# Fitting an antibody to a loop-rich site on a UPF0235 protein

A binding site made largely of loops and short helical stretches poses a mixed chemical problem. Exposed backbone groups and polar side chains need partners to replace the water they lose, while the nonpolar side chains between them need close cover. Here an antibody Fv faces such a site on UPF0235 protein AUJ12_03860, from unclassified Alphaproteobacteria. Every structure and binding outcome below is a computed prediction, with no affinity measurement behind it.

Target sequence: MVAHDTPERQIIHIRLSPSASKNAIGEWVKNEQDQTVLKISVTTVPENGKANIALIKLLSKEWNIPKSSIVIEKGKTDRNKILSVPQNTVHIPE

Starting Fv: VH: QVQLVQSGAEVKKPGSSVKVSCKASGYTLTDYHLHWVRQAPGQGLEWIGYINPSDGDTEYNQKFKDKATITADESTNTAYMELSSLRSEDTAVYYCARDTPMDGYWGQGTLVTVSS VL: DIQMTQSPSTLSASVGDRVTITCSASSSVRNLHWYQQKPGKAPKLLIYTASNLASGVPARFSGSGSGTEFTLTISSLQPDDFATYYCHQMNGSKGTFGQGTKVEVK

Predicted starting complex, target first:
Amino acid sequence: MVAHDTPERQIIHIRLSPSASKNAIGEWVKNEQDQTVLKISVTTVPENGKANIALIKLLSKEWNIPKSSIVIEKGKTDRNKILSVPQNTVHIPE
Amino acid sequence: QVQLVQSGAEVKKPGSSVKVSCKASGYTLTDYHLHWVRQAPGQGLEWIGYINPSDGDTEYNQKFKDKATITADESTNTAYMELSSLRSEDTAVYYCARDTPMDGYWGQGTLVTVSS
Amino acid sequence: DIQMTQSPSTLSASVGDRVTITCSASSSVRNLHWYQQKPGKAPKLLIYTASNLASGVPARFSGSGSGTEFTLTISSLQPDDFATYYCHQMNGSKGTFGQGTKVEVK
């Protein structure tokens, strides 16, 4: 069986801080589960979907990919989010 | 493997237009922005603009805003750049490129020569 | 928009020399690439995100720096390394290039 007709996607862990003083791409840090997480701040309030739109807009510009290429796989209402993007988009530090 | 293959060299008269194609293979064009860059003879690289092929949204270097028009055709996995009102100073190699924080893939370049 | 300034514009060197090229940005940059270009060829990615070696690039190439100051180093110049080098940033999807540094035979 050929098992790979669908392109794999890159998984990115995000810690989002809404209602911040500025939109910013922060540092990569390790969380309690030893996962590498990118800290992001947005000025948008955390209300239902608004912070997610700002997050996707910020990352689309940062990573030079379309907004439609950034999918929130998990944590749409959580500040800890799991995103998927096209494979080989961003270098995740060790 | 990711590949960007551009249309062949063009010789044009001043005042005419040219449309350069950039066919992507090894990936879906709509997954990434697609950029155009030029290099005049003996000069450095100048960014022209990009397209988001998924919705047709574009951004341009102000210098090229009235010169270049970037489009994409999802059905053929191909981007295009049209240069209008050609002048001799538009003679250059034109590249398409896809880059992200981890990647930089370039077409082979298309020489556009504008001469009487 | 972010201006990228390379130094030097031209560098005369011999095989075996340690070569250092710098790139200064007018404001902070996170996604800086280094490209190598030979006459008649498209640019080739050497270093992505300031310090990461692209696939198939010899280990004598390295990149360093962050914020506004970045360096490309060739630890021991080889005949294949005579070329023009460009830094490139893509913050906000609007790309800009340095003016280029030509590395030529002394």
């Amino acid at each position: 069986m050929v098992a790979h007709d669908t392109p794999e996607r890159q998984i990115i862990h995000i810690r989002l801080s809404p209602s911040a003083s500025k939109n910013a791409i922060g540092e990569w840090v390790k969380n309690e589960q030893d996962q590498t997480v990118l800290k992001i701040s947005v000025t948008t309030v955390p209300e239902n979907g608004k912070a997610n739109i700002a997050l996707i807009k910020l990352l689309s510009k940062e990573w030079n990919i379309p907004k439609s290429s950034i999918v929130i796989e998990k944590g749409k209402t959580d500040r800890n989010k799991i995103l998927s993007v096209p494979q080989n988009t961003v270098h995740i530090p060790e | 493997q990711v590949q960007l293959v551009q249309s062949g060299a063009e010789v044009k008269k001043p005042g005419s237009s040219v449309k350069v194609s950039c066919k992507a293979s090894g990936y879906t064009l709509t997954d990434y922005h697609l950029h155009w860059v030029r290099q005049a003879p003996g000069q450095g690289l100048e960014w022209i603009g990009y397209i988001n092929p998924s919705d047709g949204d574009t951004e341009y270097n102000q210098k090229f805003k009235d010169k270049a028009t970037i489009t994409a055709d999802e059905s053929t996995n191909t981007a295009y750049m049209e240069l209008s009102s050609l002048r001799s100073e538009d003679t250059a190699v034109y590249y398409c490129a896809r880059d992200t924080p981890m990647d930089g893939y370039w077409g082979q370049g298309t020489l556009v020569t504008v001469s009487s | 928009d972010i201006q990228m300034t390379q130094s030097p514009s031209t560098l005369s060197a011999s095989v075996g020399d340690r070569v250092t090229i710098t790139c200064s940005a007018s404001s902070s940059v996170r996604n800086l690439h280094w490209y190598q270009q030979k006459p008649g060829k498209a640019p080739k990615l050497l270093i992505y995100t300031a310090s990461n070696l692209a696939s198939g690039v010899p280990a004598r190439f390295s990149g360093s720096g962050s914020g506004t100051e970045f360096t490309l180093t060739i630890s021991s110049l080889q005949p294949d390394d005579f070329a023009t080098y460009y830094c490139h940033q893509m913050n906000g999807s609007k790309g800009t290039f340095g003016q280029g540094t030509k590395v030529e035979v002394k």

Residues are numbered sequentially along each chain, not by an antibody numbering scheme. Binder residues are marked heavy-chain or light-chain, and their contact partners belong to the target.

In the starting model, heavy-chain CDR-H1 and CDR-H2 meet the target's Asn64 to Ser69, and CDR-H3 lies along its Asn88 to His91 loop. The light chain reaches Lys61, Glu62 and His91. Each step is built on the current lead, initially the starting Fv, and compared with it.

## Step 1: heavy-chain M102G

M102G is predicted to weaken binding sharply. In CDR-H3, heavy-chain Met102 lies against Asn88, Thr89, Val90 and His91, and its backbone hydrogen-bonds to that of Thr89. The glycine variant has no reliable pose. Losing the side chain and loosening the backbone may both hurt in this setting.

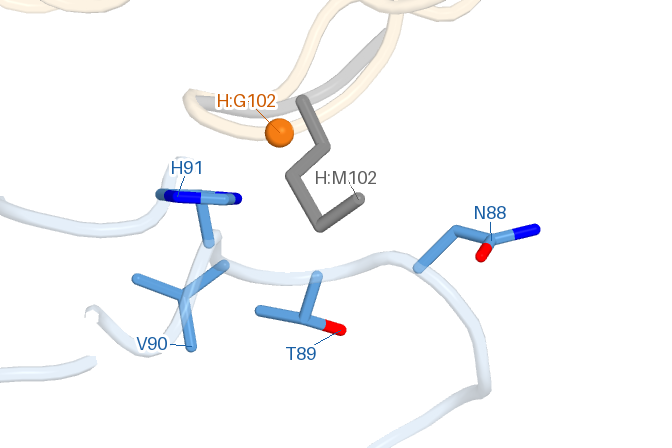
Heavy-chain M102G beside target Asn88 to His91, with the old side chain gray, the new one orange and target residues blue. In every panel, a dashed line is a polar contact in that particular model; a bond that most other predictions lack is treated as absent in the text.

## Step 2: heavy-chain H33F

H33F makes a far poorer predicted binder. Heavy-chain His33, in CDR-H1, hydrogen-bonds to Asn64 and rests against Asn64, Ile65 and Pro66. Phenylalanine keeps a flat ring but lacks the polar nitrogens, a possible cost beside an amide, although the model is too uncertain to confirm this.

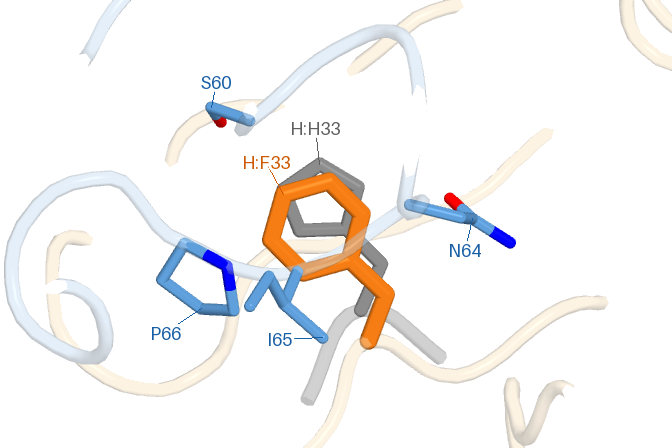
Heavy-chain H33F laid onto the earlier design's pose, with target Ser60, Asn64, Ile65 and Pro66.

## Step 3: heavy-chain H33F/M102G

Together, H33F/M102G are computed to be strongly unfavorable. The pair removes both the histidine ring at Asn64 and the methionine along Asn88 to His91, and again no dependable pose emerges. Neither substitution compensates for the other.

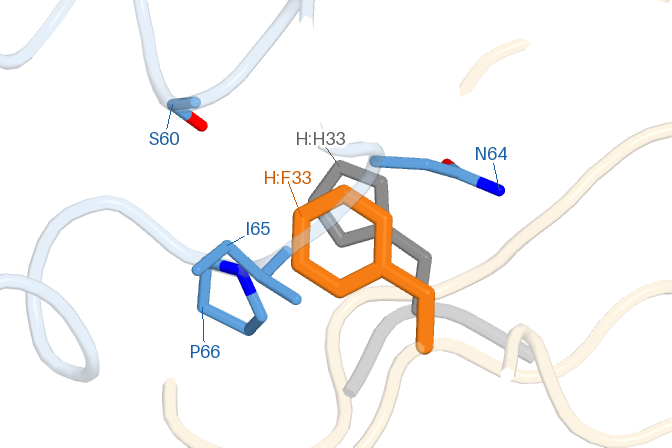
Heavy-chain H33F from this pair laid onto the earlier design's pose, with target Ser60, Asn64, Ile65 and Pro66.

## Step 4: heavy-chain T100A

T100A is predicted to weaken binding greatly. Heavy-chain Thr100 only grazes Trp63, Ile65, Asn88 and Thr89, yet the alanine variant cannot be placed with confidence. Such light contacts do not explain the loss. The branched, hydroxyl-bearing side chain may help shape CDR-H3.

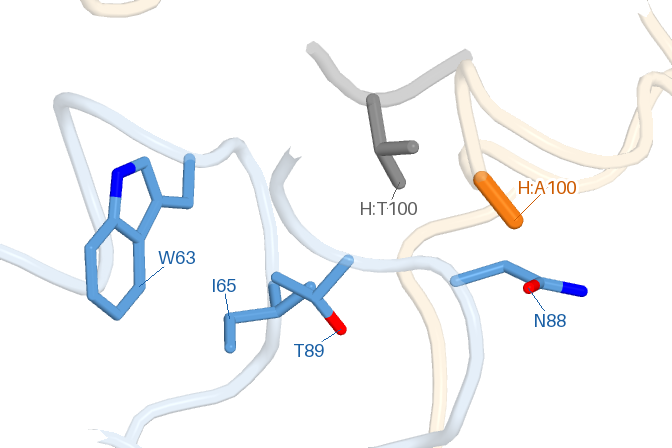
Heavy-chain T100A with target Trp63, Ile65, Asn88 and Thr89.

## Step 5: heavy-chain Y32I

With Y32I, the Fv is a much poorer predicted binder. Heavy-chain Tyr32, in CDR-H1, covers Ile65 and Pro86 and hydrogen-bonds to the Gln87 backbone. Isoleucine has neither the ring nor the hydroxyl, so it probably cannot span these target segments. Its own pose is unresolved, and the starting Fv remains the current lead.

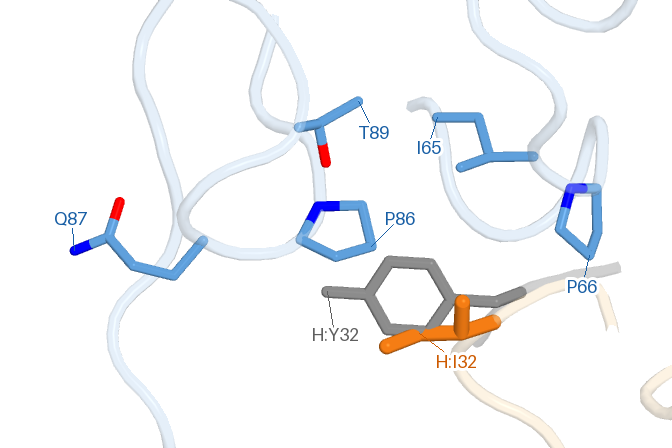
Heavy-chain Y32I laid onto the earlier design's pose, with target Ile65, Pro66, Pro86, Gln87 and Thr89.

## Step 6: light-chain N31Y/S93G

N31Y/S93G is predicted to strengthen binding. In CDR-L1, light-chain Asn31 hydrogen-bonds to the side chain and backbone of Glu62. Tyrosine hydrogen-bonds to Glu62 and Trp63 and also lays its ring against them. In CDR-L3, light-chain Ser93 gives up its bond to the Lys61 backbone, and glycine merely brushes Lys61 and Asn64.

The added aromatic cover is a plausible source of the gain, but neither substitution is tested alone. Both enter the current lead.

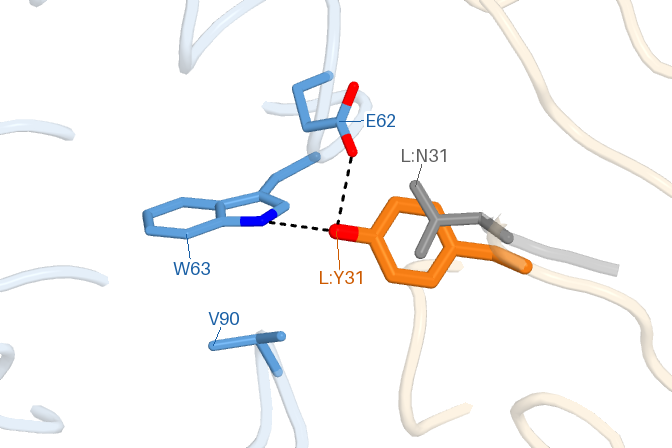
Light-chain N31Y with target Glu62, Trp63 and Val90.

## Step 7: heavy-chain Y32T

Y32T is computed to be highly unfavorable. Threonine at heavy-chain position 32 loses Pro86, Ile65 and the Gln87 hydrogen bond, and scarcely reaches Asn64. The interface rearranges: heavy-chain bonds to Ser68 and Ser69 disappear, while new contacts include a salt bridge from heavy-chain Glu59 to Lys61. Taken with Y32I, this suggests that tyrosine's reach matters, since neither a shorter hydrophobe nor a small hydroxyl replaces it.

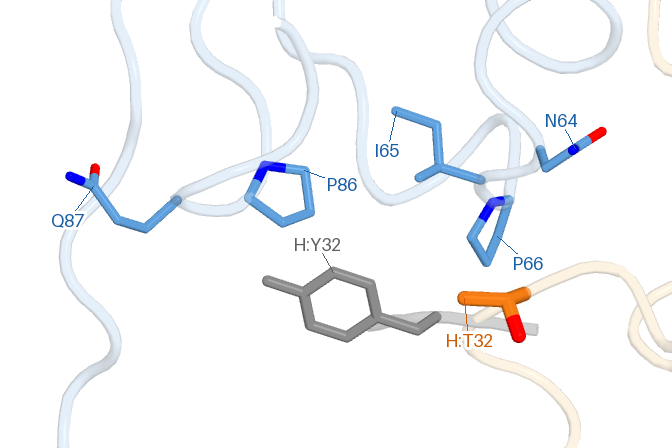
Heavy-chain Y32T with target Asn64, Ile65, Pro66, Pro86 and Gln87.

## Step 8: heavy-chain P101Y/M102L

The P101Y/M102L variant is a far poorer predicted binder. Heavy-chain Pro101 sits against Trp63 and Val90, next to the methionine that follows the Thr89 loop. Tyrosine adds bulk and removes proline's backbone restraint, while leucine introduces branching. With no trustworthy pose, the loss cannot be assigned to either.

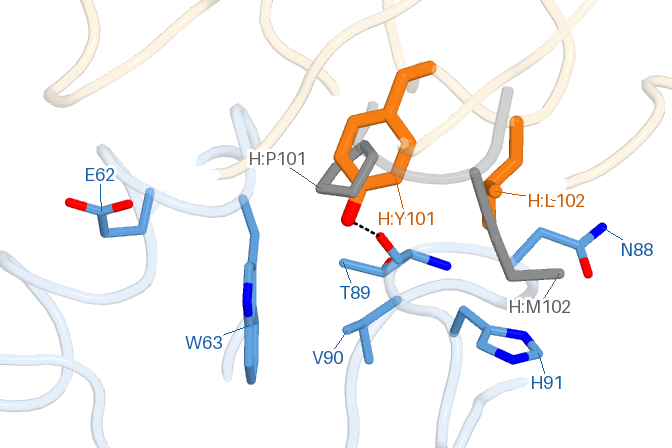
Heavy-chain P101Y/M102L with target Glu62, Trp63 and Asn88 to His91.

## Step 9: heavy-chain D31Y/H33F

D31Y/H33F leaves predicted binding about the same. Tyrosine at heavy-chain position 31 keeps aspartate's backbone bond to Ser69 and adds contact with Pro7. Heavy-chain Phe33 still covers Asn64 to Pro66 and bonds to Asn64 through its backbone. Light-chain Met90 gains contact with Trp63 and Asn64, while heavy-chain Asp99 loses its backbone bond to Asn64.

Phenylalanine is thus tolerated here, unlike in step 2, perhaps because of D31Y or the altered light chain. The pair is not carried forward.

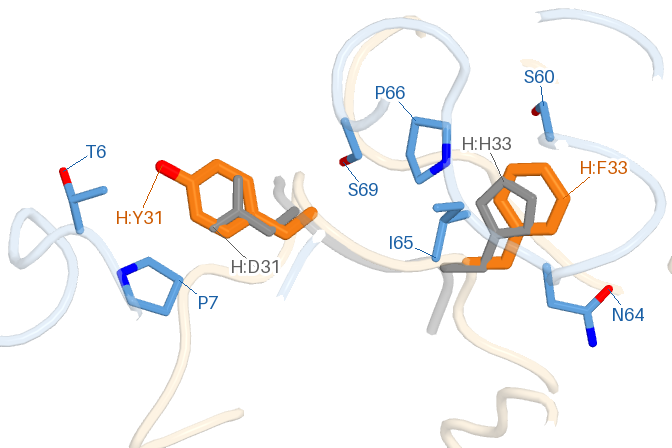
Heavy-chain D31Y/H33F with target Thr6, Pro7, Ser60, Asn64 to Pro66 and Ser69.

## Step 10: light-chain N52Y

N52Y yields a better predicted binder. In the current lead, light-chain Asn52 of CDR-L2 lies against His91 without a hydrogen bond. Tyrosine keeps that contact and adds the bond, and heavy-chain Pro101 gains contact with Thr89. A broad ring with a polar tip plausibly suits histidine, which is itself both aromatic and polar. N52Y joins the current lead.

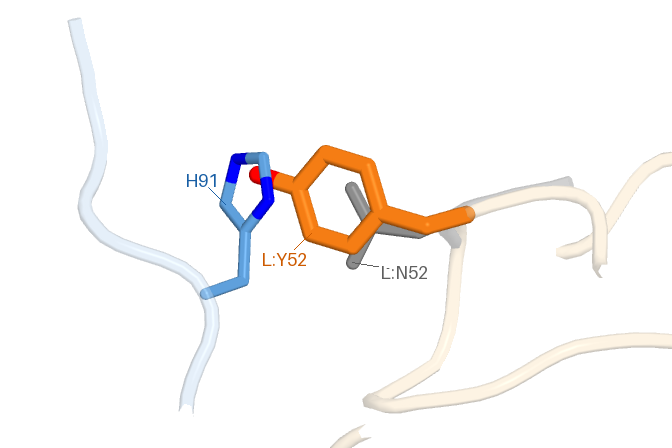
Light-chain N52Y with target His91.

## Step 11: heavy-chain D31R/D103Q

D31R/D103Q is computed to be roughly neutral. Heavy-chain Arg31 keeps the backbone bond to Ser69 and forms a salt bridge with Asp5, but also approaches the like-charged Arg9. Heavy-chain Gln103 settles against Asn88, which aspartate hardly reaches. Meanwhile, hydrogen bonds from heavy-chain Asp99 to Asn64 and heavy-chain Thr100 to Thr89 are lost. Gains and costs appear to cancel, and the current lead stands.

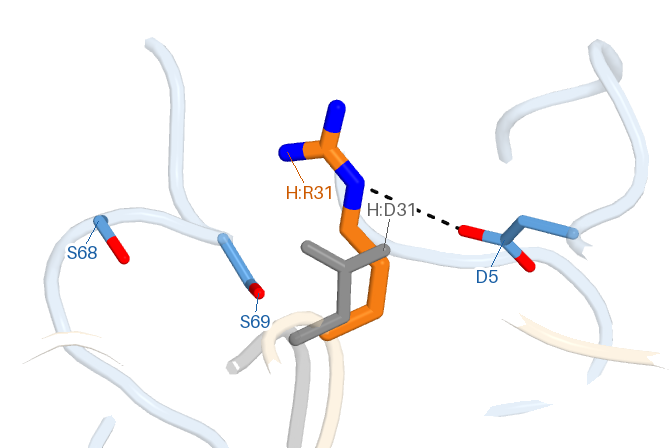
Heavy-chain D31R with target Asp5, Ser68 and Ser69.

## Step 12: heavy-chain H33Y

H33Y is predicted to weaken binding. Tyrosine at heavy-chain position 33 covers Asn64 to Pro66 as histidine does, but makes no hydrogen bond to Asn64. Nearby packing shifts, and light-chain Tyr31 loses contact with Val90. The Asn64 bond may be what counts, since the tolerated phenylalanine variant in step 9 retains one through its backbone.

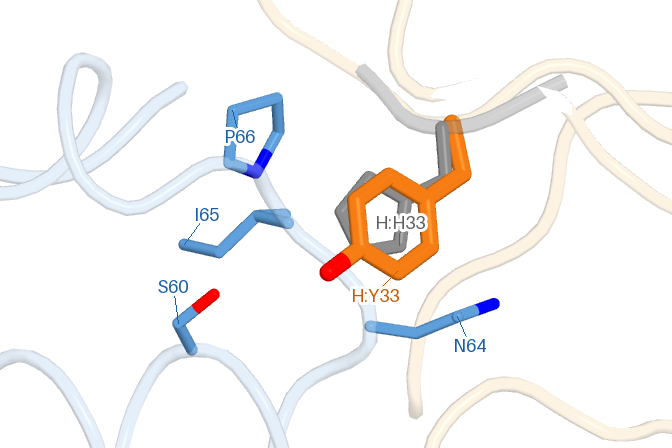
Heavy-chain H33Y with target Ser60, Asn64, Ile65 and Pro66.

## Step 13: heavy-chain T30S

Predicted binding is essentially unchanged by T30S. Threonine and serine at heavy-chain position 30 both skim Pro66 and Ser69 from the edge of CDR-H1, so the missing methyl group appears to do little. The substitution is not kept.

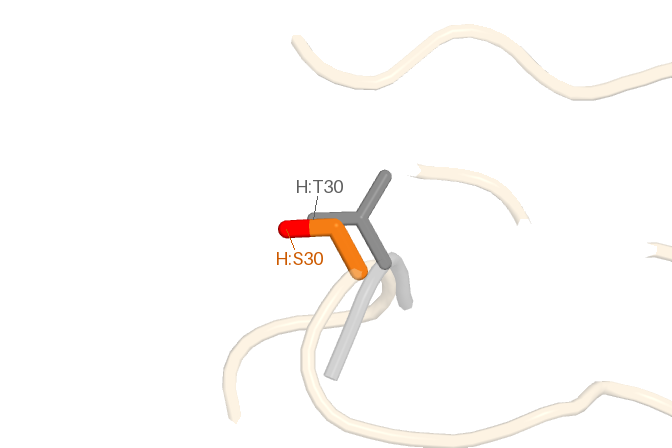
Heavy-chain T30S, with no target residue close enough to be drawn.

## Step 14: heavy-chain D99F/M102G

D99F/M102G is computed to be favorable. Heavy-chain Asp99 gives up its backbone and side-chain bonds to Asn64, which phenylalanine only grazes. Heavy-chain Gly102 loses methionine's packing but preserves the backbone bond to Thr89. Heavy-chain Asp103 now rests on Asn88 and light-chain Tyr48 on His91, although light-chain Tyr52 loses its His91 hydrogen bond and light-chain Tyr31 its Val90 contact.

These contacts do not clearly explain the gain. Removing a charge from the interface or reshaping CDR-H3 may help. Given step 1, the effect of M102G evidently depends on D99F, the light-chain substitutions, or both. The pair enters the current lead.

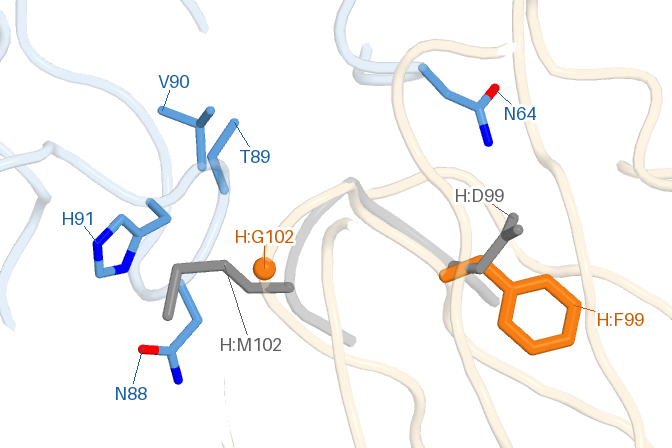
Heavy-chain D99F/M102G with target Asn64 and Asn88 to His91.

## Step 15: heavy-chain G26L/light-chain Y31H

G26L/Y31H is neither a better nor a poorer predicted binder. Heavy-chain Gly26 lies at the fringe near His4 and Asp5, and leucine finds no lasting contact. Light-chain His31 keeps a hydrogen bond to Glu62 but loses tyrosine's packing and its bond to Trp63. That tolerance cautions against crediting step 6 to the tyrosine ring alone. Neither substitution is kept.

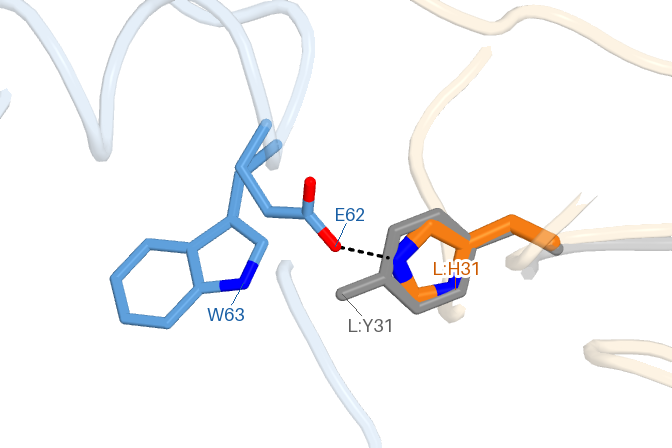
Light-chain Y31H with target Glu62 and Trp63.

## Step 16: heavy-chain Y27K/P101L

Y27K/P101L is predicted to weaken binding severely. Heavy-chain Tyr27 brushes His4 and Asp5, whereas lysine has no stable partner. Heavy-chain Leu101 keeps proline's contacts with Trp63 and Val90 and reaches Thr89. However, Thr89 loses both its packing with heavy-chain Thr100 and its backbone bond to heavy-chain Gly102. As in step 8, proline may be needed to hold CDR-H3 in shape, though its replacement is never tested alone.

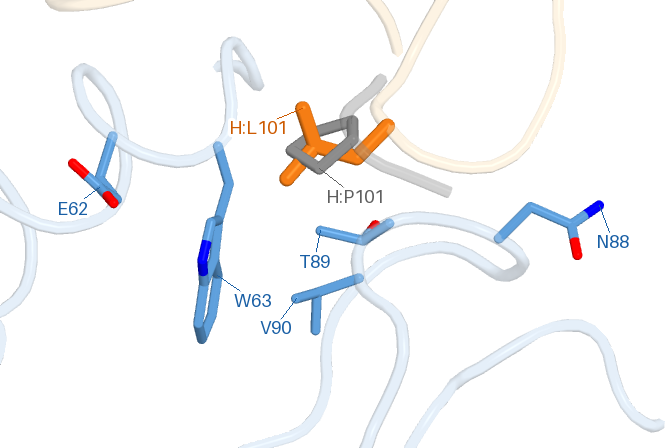
Heavy-chain P101L with target Glu62, Trp63, Asn88, Thr89 and Val90.

## Step 17: heavy-chain S54Y/light-chain Y52L

S54Y/Y52L is computed to make little difference. In CDR-H2, tyrosine at heavy-chain position 54 trades serine's hydrogen bond to Ser68 for packing against it. Light-chain Leu52 still touches His91 as tyrosine does, while light-chain Tyr48 loses that contact. Nonpolar cover may be adequate at these positions, but the pair is not adopted.

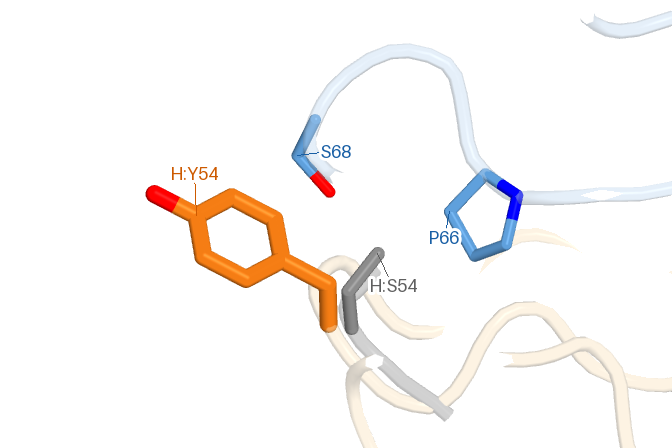
Heavy-chain S54Y with target Pro66 and Ser68.

## The resulting design

The best design is the lead from step 14, carrying light-chain N31Y/N52Y/S93G and heavy-chain D99F/M102G. It is a far better predicted binder than the starting Fv, and its interface is modelled with confidence.

Final Fv: VH: QVQLVQSGAEVKKPGSSVKVSCKASGYTLTDYHLHWVRQAPGQGLEWIGYINPSDGDTEYNQKFKDKATITADESTNTAYMELSSLRSEDTAVYYCARFTPGDGYWGQGTLVTVSS VL: DIQMTQSPSTLSASVGDRVTITCSASSSVRYLHWYQQKPGKAPKLLIYTASYLASGVPARFSGSGSGTEFTLTISSLQPDDFATYYCHQMNGGKGTFGQGTKVEVK

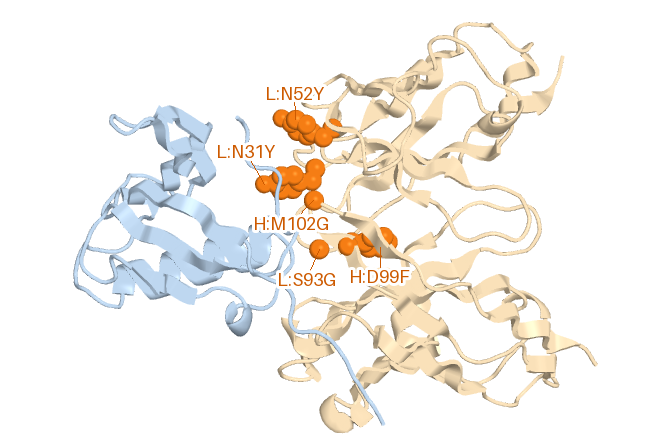
The whole final complex, with the target pale blue, the binder pale orange and side chains that differ from the start as orange spheres.

## What this target wants

The predictions favor a heavy chain that bridges two target segments, Trp63 to Pro66 and Pro86 to His91. Heavy-chain position 32 calls for tyrosine, with its ring on Pro86 and a hydrogen bond to the Gln87 backbone. Heavy-chain His33 is the safest choice for covering Asn64 to Pro66 while bonding to Asn64, supported by heavy-chain His35. In CDR-H3, the models favor keeping heavy-chain Thr100, Pro101 and the backbone bond from position 102 to Thr89. Glycine at that position is favored only in the setting of heavy-chain Phe99 and the revised light chain.

On the light chain, the predictions favor a hydrogen-bonding ring at position 31 facing Glu62, beside the Arg30 salt bridge and in combination with Gly93. They also favor tyrosine at position 52 to cover His91, although leucine is tolerated in one pairing.

The changes to avoid are shortening heavy-chain Tyr32, trimming heavy-chain Thr100, and any that disrupt the Thr89 backbone pairing. Extra contacts at the rim, through heavy-chain positions 31 and 54, bring no predicted gain in the combinations tried.